Reshaping a minibinder against a Natrarchaeobius cysteine hydrolase

The starting design is a 63-residue, three-helix minibinder that lays its second helix against a cysteine hydrolase from Natrarchaeobius, on a surface made mostly of loops.

Target sequence: MIADPALVLIDVQAQFCDPDHGYVPETEAGTIEERIESANELLERYRETGRRPIFVRVVHDDRATSPVWSDKYGDGPLPCAPGSDGAAFDSALDVREDDVVVTKHRYDAFYGTDLEVYLSSNDVSRLLVGGIATDVCVESTVRSAYDRDYRITVLSDCTASADPIAHERSLERIDAKFGSVADSNEISLEER

Starting binder: MSPELYQRHVDEIMRLGGVSEAKAQQVLAVAIFLRGDAMNDEEVAREYIARKVAAHQRYEARR

The predicted pose of the binder on its target:
Amino acid sequence: MIADPALVLIDVQAQFCDPDHGYVPETEAGTIEERIESANELLERYRETGRRPIFVRVVHDDRATSPVWSDKYGDGPLPCAPGSDGAAFDSALDVREDDVVVTKHRYDAFYGTDLEVYLSSNDVSRLLVGGIATDVCVESTVRSAYDRDYRITVLSDCTASADPIAHERSLERIDAKFGSVADSNEISLEER
Amino acid sequence: MSPELYQRHVDEIMRLGGVSEAKAQQVLAVAIFLRGDAMNDEEVAREYIARKVAAHQRYEARR
């Protein structure tokens, strides 16, 4: 079941993680594979409490494609096309059949999705957040969650970015203004 | 970005990586998603592309 704190992993998809789809992001503290491994270890601990994680994915559906995003691509394709191998969660990520999946069409995981309904319907007030990219979809989602009165912890060992400087600056801003930053091994999974 | 700049980036990825146009487009799509408008600065984008291609080639050599 979805319960407090909720674990939300954002956009850990083949397009961003698998070298065969787009050359993986660089991270300061290691490889994307190491970040997925940390996420999987946390997922195991989290599921042992009887709670179900939430996996967010971005899909560029032609019914929902952003014209503002499209302008950046010079008539080229956007990533994560519907049904593409790239849009699938990365094969190394421990996603299970009964886990919660939220599909988004913008950076912010709340915008135009059922995420808020799932969290509010289950009395969630605290979020544990990881995923890709720290300074893009993760930060956008964290800022949105903050304005919705969620208490957020970003899992520094479960997030990654294309730019190590942007990664660190994003975590600093989040820690200063929108929540806290912690290693996945430092957090408590107790509900209260 | 303009279609002309887009195609120059695709051509650069193809040249450096020795990959098809379709593959180069996928690499560039991820770069734009993650780096955004930084890819409009041709010098910044070329340096980033070169770095990503080199990193991928090192990854392939370890397989």

At the center, the binder's Phe33 sits in a pocket lined by target Phe16, Val58, Trp69, Pro79, Tyr107 and Cys137. On one side, the binder's N-terminus and helix 1 meet the target stretch from Asp71 to Gly76. On the other, helix 3 follows the target loop from Pro19 to Glu26. All structures and binding effects here are computed, and would need experiments to confirm them.

Each mutant makes its replacements in the running best, which at first is the starting design.

Is binding lower or higher after Y6S+V19A+Y59P? In the binder, Tyr6 rests on target Tyr73, Gly74 and Gly76, Tyr59 rests on target Pro19, and Val19 has no lasting contact.

Prediction: lower. None of the new residues holds on to the target. Losing both aromatic rings may explain this, and proline could also distort helix 3.

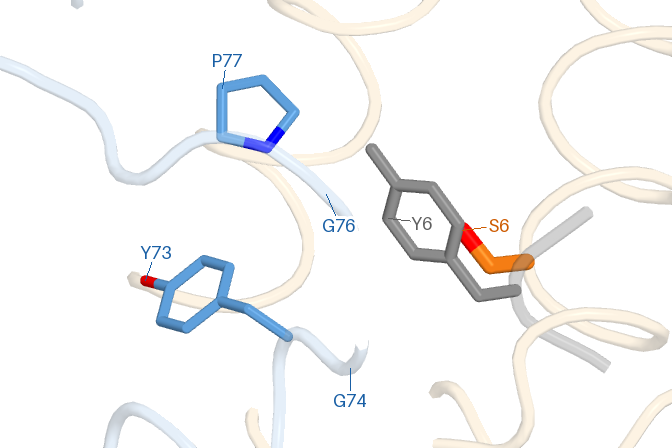
Y6S beside target Tyr73, Gly74, Gly76 and Pro77, with the old side chain gray, the new one orange and target residues blue. Dashes in these pictures mark polar contacts in a single prediction; some don't hold up in repeat predictions, and the text doesn't count them.

Gain, loss or no change from Y6H+Q25L? Tyr6 again gives up its place by target Tyr73, Gly74 and Gly76, while Gln25 on helix 2 lies against target Pro77.

Prediction: no change, so the starting design stays. His6 keeps only target Gly76, and Leu25 still meets Pro77. Tyrosine's broader contact at position 6 appears dispensable.

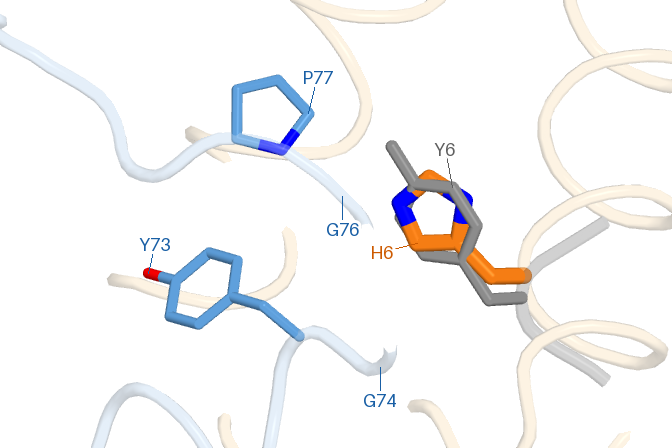
Y6H beside target Tyr73, Gly74, Gly76 and Pro77.

Where does P3D+I32M+R63Y land relative to the running best? Pro3 on helix 1 grazes target Gly74 and Asp75, Ile32 on helix 2 leans on target Lys72 and Tyr73, and the terminal Arg63 forms a salt bridge with target Asp20.

Prediction: far below it. No reliable bound arrangement emerges, so there are no new contacts to read. Removing the salt bridge, placing an acid near target Asp75 and loosening the fit at position 32 are all possible causes.

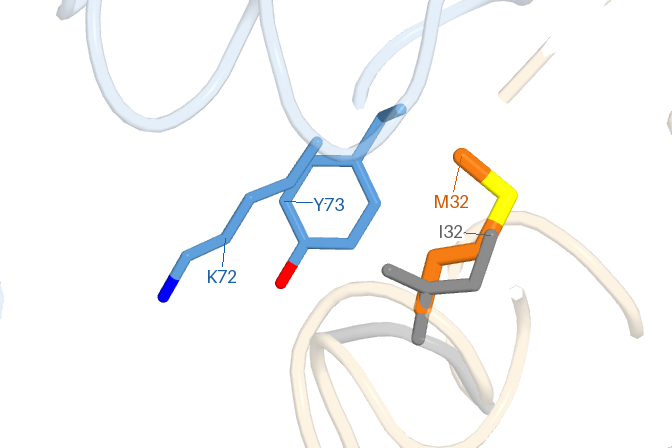
I32M with target Lys72 and Tyr73.

Does binding go down or up with D37P+N40D? Both sit in the binder loop after helix 2, where Asp37 pairs with target Lys72 and Asn40 has no regular partner.

Prediction: down. Neither new residue engages the target. The lost salt bridge is the simplest explanation, though proline may also reshape the loop.

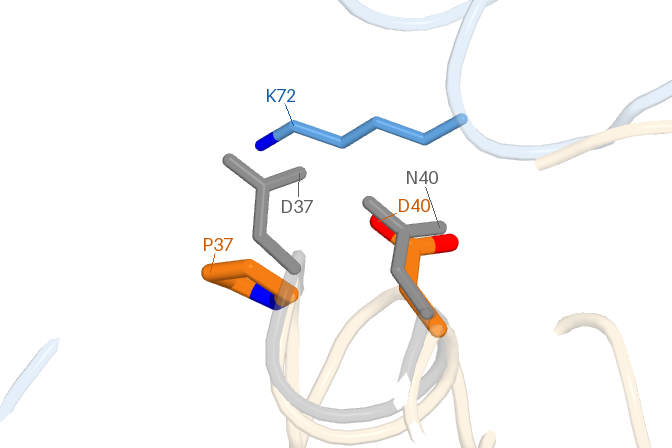
D37P+N40D with target Lys72.

Is M1E+F33K+A55N a gain, a loss or no change? Met1 makes a backbone hydrogen bond with target Asp71, Phe33 fills the central pocket, and Ala55 on helix 3 just reaches target Glu26.

Prediction: a large loss. The binder can no longer be placed with confidence. Lys33 is the natural suspect, since burying a charge among nonpolar side chains is costly, but the other replacements may contribute.

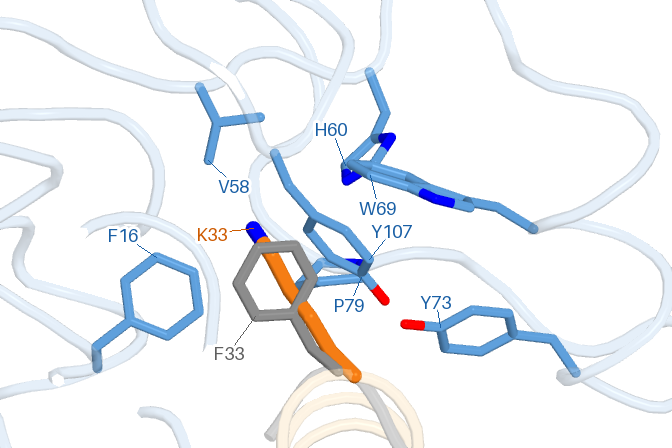
F33K, laid onto the earlier design's pose, among target Phe16, Val58, His60, Trp69, Tyr73, Pro79 and Tyr107.

Where does P3G+Q25R stand against the running best? Pro3 brushes target Gly74 and Asp75, and Gln25 sits against target Pro77.

Prediction: on par, and it is not kept. Gly3 makes no lasting contact, Arg25 only skims target Gly76 and Pro77, and binder Lys52 loses its hydrogen bond to target Val24. Both replaced side chains seem to contribute little.

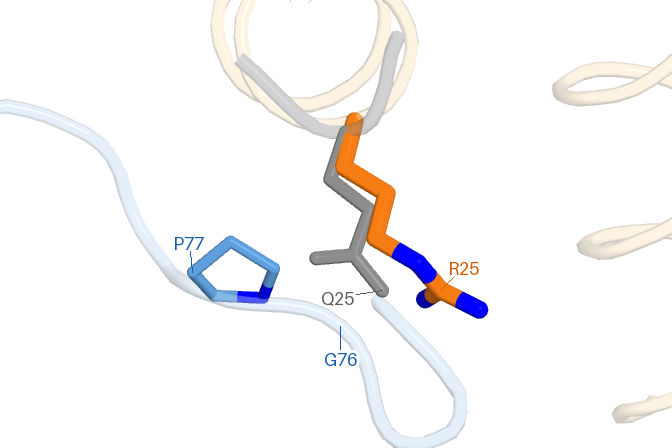
Q25R near target Gly76 and Pro77.

Is binding lower or higher after P3K+A29R? Pro3 lies at the edge of target Gly74 and Asp75, and the small Ala29 on helix 2 fits against target Pro79.

Prediction: lower. Lys3 gains a salt bridge to target Asp75, and Arg29 spreads over target Tyr73, Pro77, Leu78 and Pro79. However, binder Gln25 leaves target Pro77, and binder Gln26 loses its hydrogen bond to target Gln15. The bulky arginine may be unseating its neighbors.

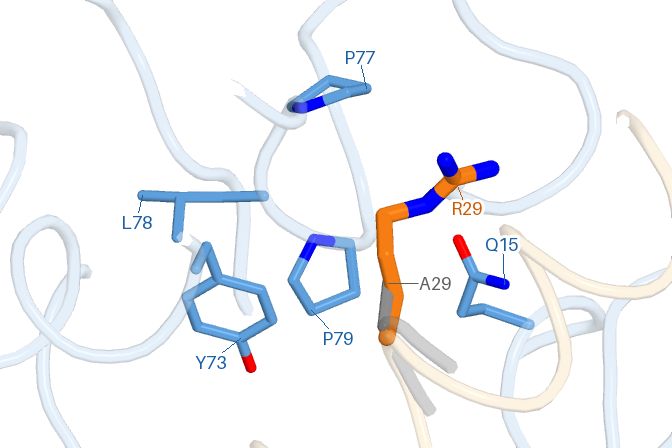
A29R among target Gln15, Tyr73, Pro77, Leu78 and Pro79.

Gain, loss or no change from Q26N+K52F+A55Q? Gln26 on helix 2 hydrogen-bonds to target Gln15. On helix 3, Lys52 lies on target Tyr23 and bonds to the Val24 backbone, while Ala55 grazes target Glu26.

Prediction: gain, and this becomes the running best. Gln55 covers target Tyr23, Pro25 and Glu26 and bonds to the Glu26 backbone. Asn26 meets target His21, while Phe52 only brushes target Tyr23. The longer reach at position 55 plausibly helps, though its share cannot be separated out.

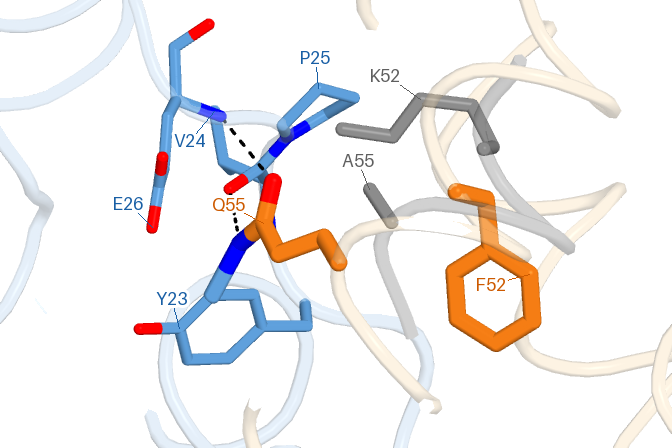
A55Q and K52F along target Tyr23, Val24, Pro25 and Glu26.

Where does F33W+F52R land relative to the running best? Phe33 occupies the central pocket, and Phe52 is in light contact with target Tyr23.

Prediction: far below it. Trp33 keeps the pocket contacts and adds target His60, and Arg52 bonds to the target's Val24 backbone. Meanwhile binder Tyr48 slips off target Pro25, and Gln55 off target Tyr23. Tryptophan may crowd the pocket, or arginine may unsettle helix 3; the contacts alone do not explain so large a drop.

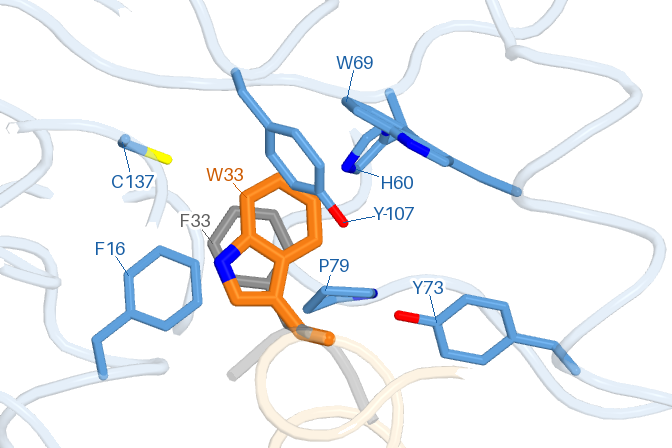
F33W among target Phe16, His60, Trp69, Tyr73, Pro79, Tyr107 and Cys137.

Does M1I+Y59R lower or raise binding? Met1 now makes backbone hydrogen bonds with target Asp71, Lys72 and Gly74, and Tyr59 rests on target Pro19.

Prediction: it lowers binding. Ile1 leans on target Lys72 and Tyr73 but loses the Asp71 bond, and Arg59 hardly reaches target Pro19. The hold at either end of the binder may be loosening.

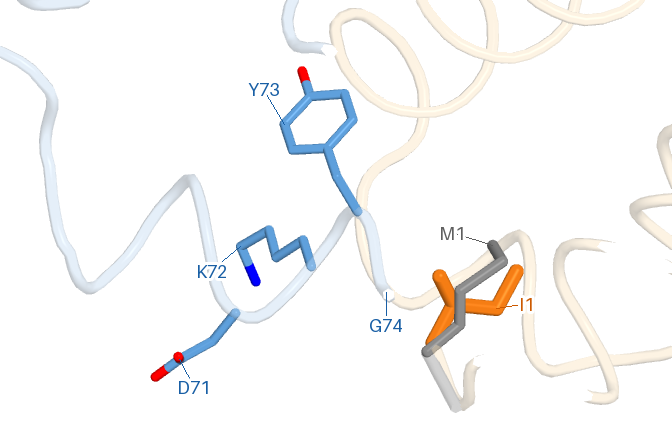
M1I beside target Asp71, Lys72, Tyr73 and Gly74.

Is A31M+Y48H a gain, a loss or no change? Ala31 on helix 2 has no lasting target contact, and Tyr48 on helix 3 touches target Pro25.

Prediction: gain, and both replacements carry forward. Met31 reaches target Tyr23, while His48 hydrogen-bonds to that tyrosine and nestles against it and target Ala162. Binder Val30 joins in as well. The likely benefit is a snugger enclosure for target Tyr23, offering both nonpolar surface and a polar partner.

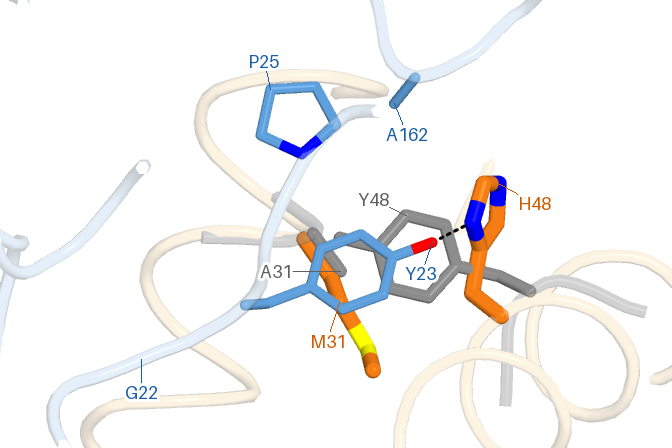
Y48H and A31M with target Gly22, Tyr23, Pro25 and Ala162.

Where does K23H+Y59Q stand against the running best? At this point Lys23 on helix 2 forms a salt bridge with target Asp20, and Tyr59 lies over target Pro19 and Asp20.

Prediction: above it, so it takes over. His23 rests on target Asp20 and bonds to the backbone of Pro19 and Asp20. Gln59 keeps target Pro19 and adds a hydrogen bond to Asp18, and binder Phe52 now reaches Pro19 too. Well-placed hydrogen bonds may suit this loop enough to outweigh the salt bridge.

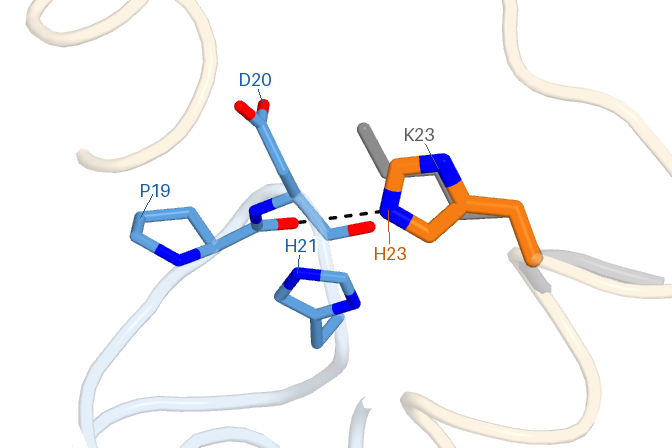
K23H beside target Pro19, Asp20 and His21.

Is binding lower or higher after P3A+V27I+F52V? Pro3 now sits on target Asp75, Val27 on helix 2 meets target Gly22, and Phe52 spans target Pro19 and Tyr23.

Prediction: much lower. Val52 keeps only target Tyr23, and Ala3 skims target Gly74 and Asp75. Ile27 stays on target Gly22, but binder His23 loses its bond to the Asp20 backbone. Valine is probably too short to stand in for the ring, and extra bulk at position 27 may nudge the loop.

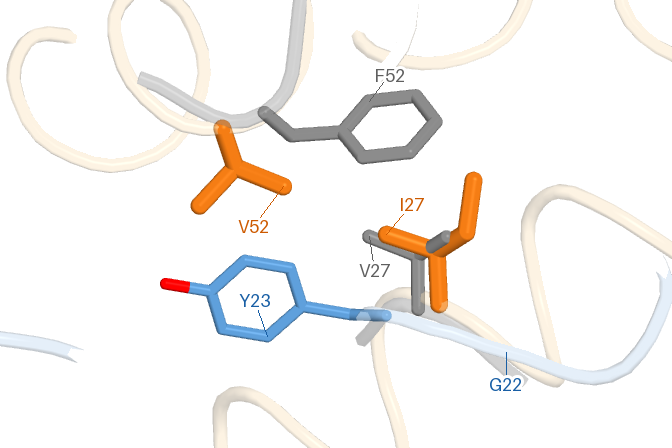
F52V and V27I near target Gly22 and Tyr23, with the old binder laid onto the new pose.

Gain, loss or no change from P3N+F33K? Pro3 touches target Asp75, and Phe33 lies among target Phe16, Trp69, Pro79, Tyr107 and Cys137.

Prediction: loss. Asn3 adds hydrogen bonds to target Asp75, but Lys33 gives up target Trp69, Tyr107 and Cys137 and comes close to the target's positively charged Lys104. A poorly filled pocket and charge repulsion probably outweigh anything gained at the rim.

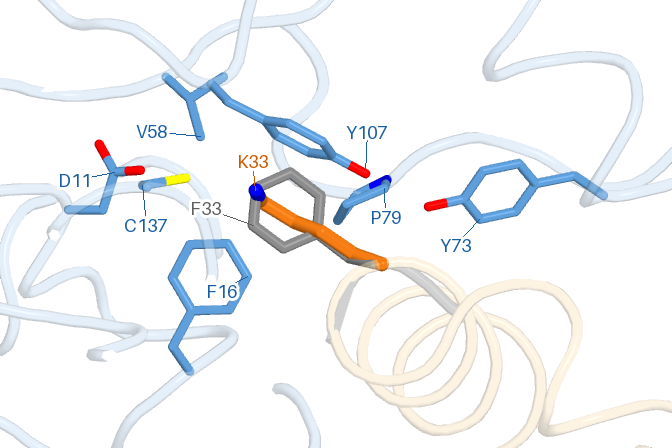
F33K among target Asp11, Phe16, Val58, Tyr73, Pro79, Tyr107 and Cys137.

Where does F52I+E60R land relative to the running best? Phe52 bridges target Pro19 and Tyr23, while Glu60 on helix 3 sits near the similarly charged target Asp20.

Prediction: far below it. Arg60 looks well matched, pairing with target Asp20 and bonding to the Pro19 backbone, but Ile52 loses target Pro19, as valine did. That points to the missing ring, although position 52 never changes alone.

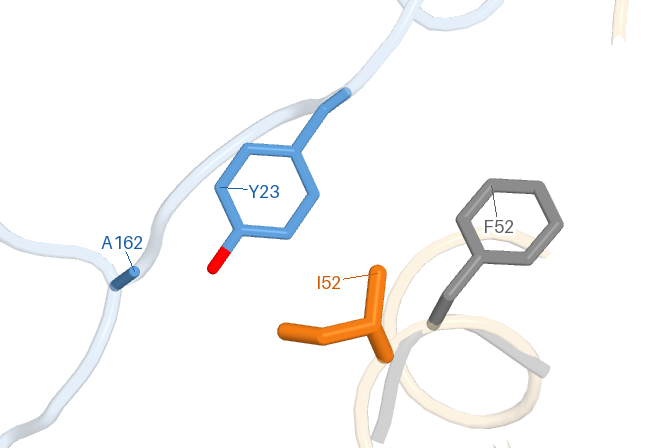
F52I near target Tyr23 and Ala162, with the old binder laid onto the new pose.

Does binding go down or up with H23E+V27L+R58V? His23 bonds to the backbone of target Pro19 and Asp20, Val27 meets target Gly22, and Arg58 on helix 3 pairs with target Glu26.

Prediction: far down. Leu27 stays on target Gly22, but Glu23 and Val58 both disengage. Target Asp20 probably repels the new glutamate, and the lost salt bridge may add to the cost.

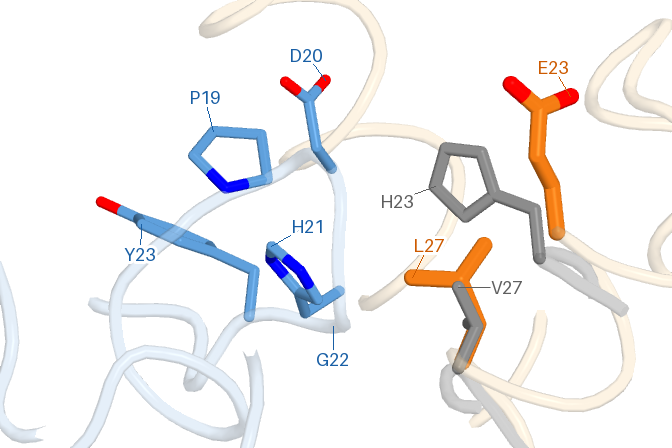
V27L and H23E along target Pro19, Asp20, His21, Gly22 and Tyr23.

The best design overall combines Q26N+K52F+A55Q, A31M+Y48H and K23H+Y59Q. It is predicted to bind far better than the start, with a confidently modelled interface.

Final binder: MSPELYQRHVDEIMRLGGVSEAHAQNVLAVMIFLRGDAMNDEEVAREHIARFVAQHQRQEARR

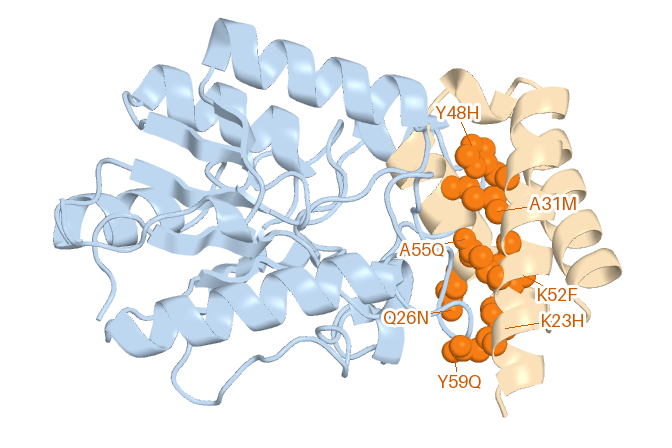
The final complex, with the target pale blue, the binder pale orange and side chains that differ from the start as orange spheres.

The predictions favor a binder that anchors Phe33 in the nonpolar pocket and closely follows the target loop from Asp18 to Glu26. Around target Tyr23, they favor nonpolar side chains at binder positions 30 and 31, an aromatic ring at 52, and hydrogen-bonding residues such as His48 and Gln55. Near target Asp18 to Asp20, they favor hydrogen-bond donors such as the binder's His23 and Gln59. The best design also keeps compact residues at 27 and 29, and salt bridges including those from binder Asp37, Arg58 and Arg63 to target Lys72, Glu26 and Asp20, respectively.

Replacements come in groups here, so blame is inferred, but the predictions argue against lysine or tryptophan at 33, trading Phe52 for valine, isoleucine or arginine, an acid at 23, added bulk at 27 or 29, and proline at 37 or 59. Binder positions 3, 6 and 25 look more forgiving, yet new contacts at the rim do not appear to make up for a disturbed center.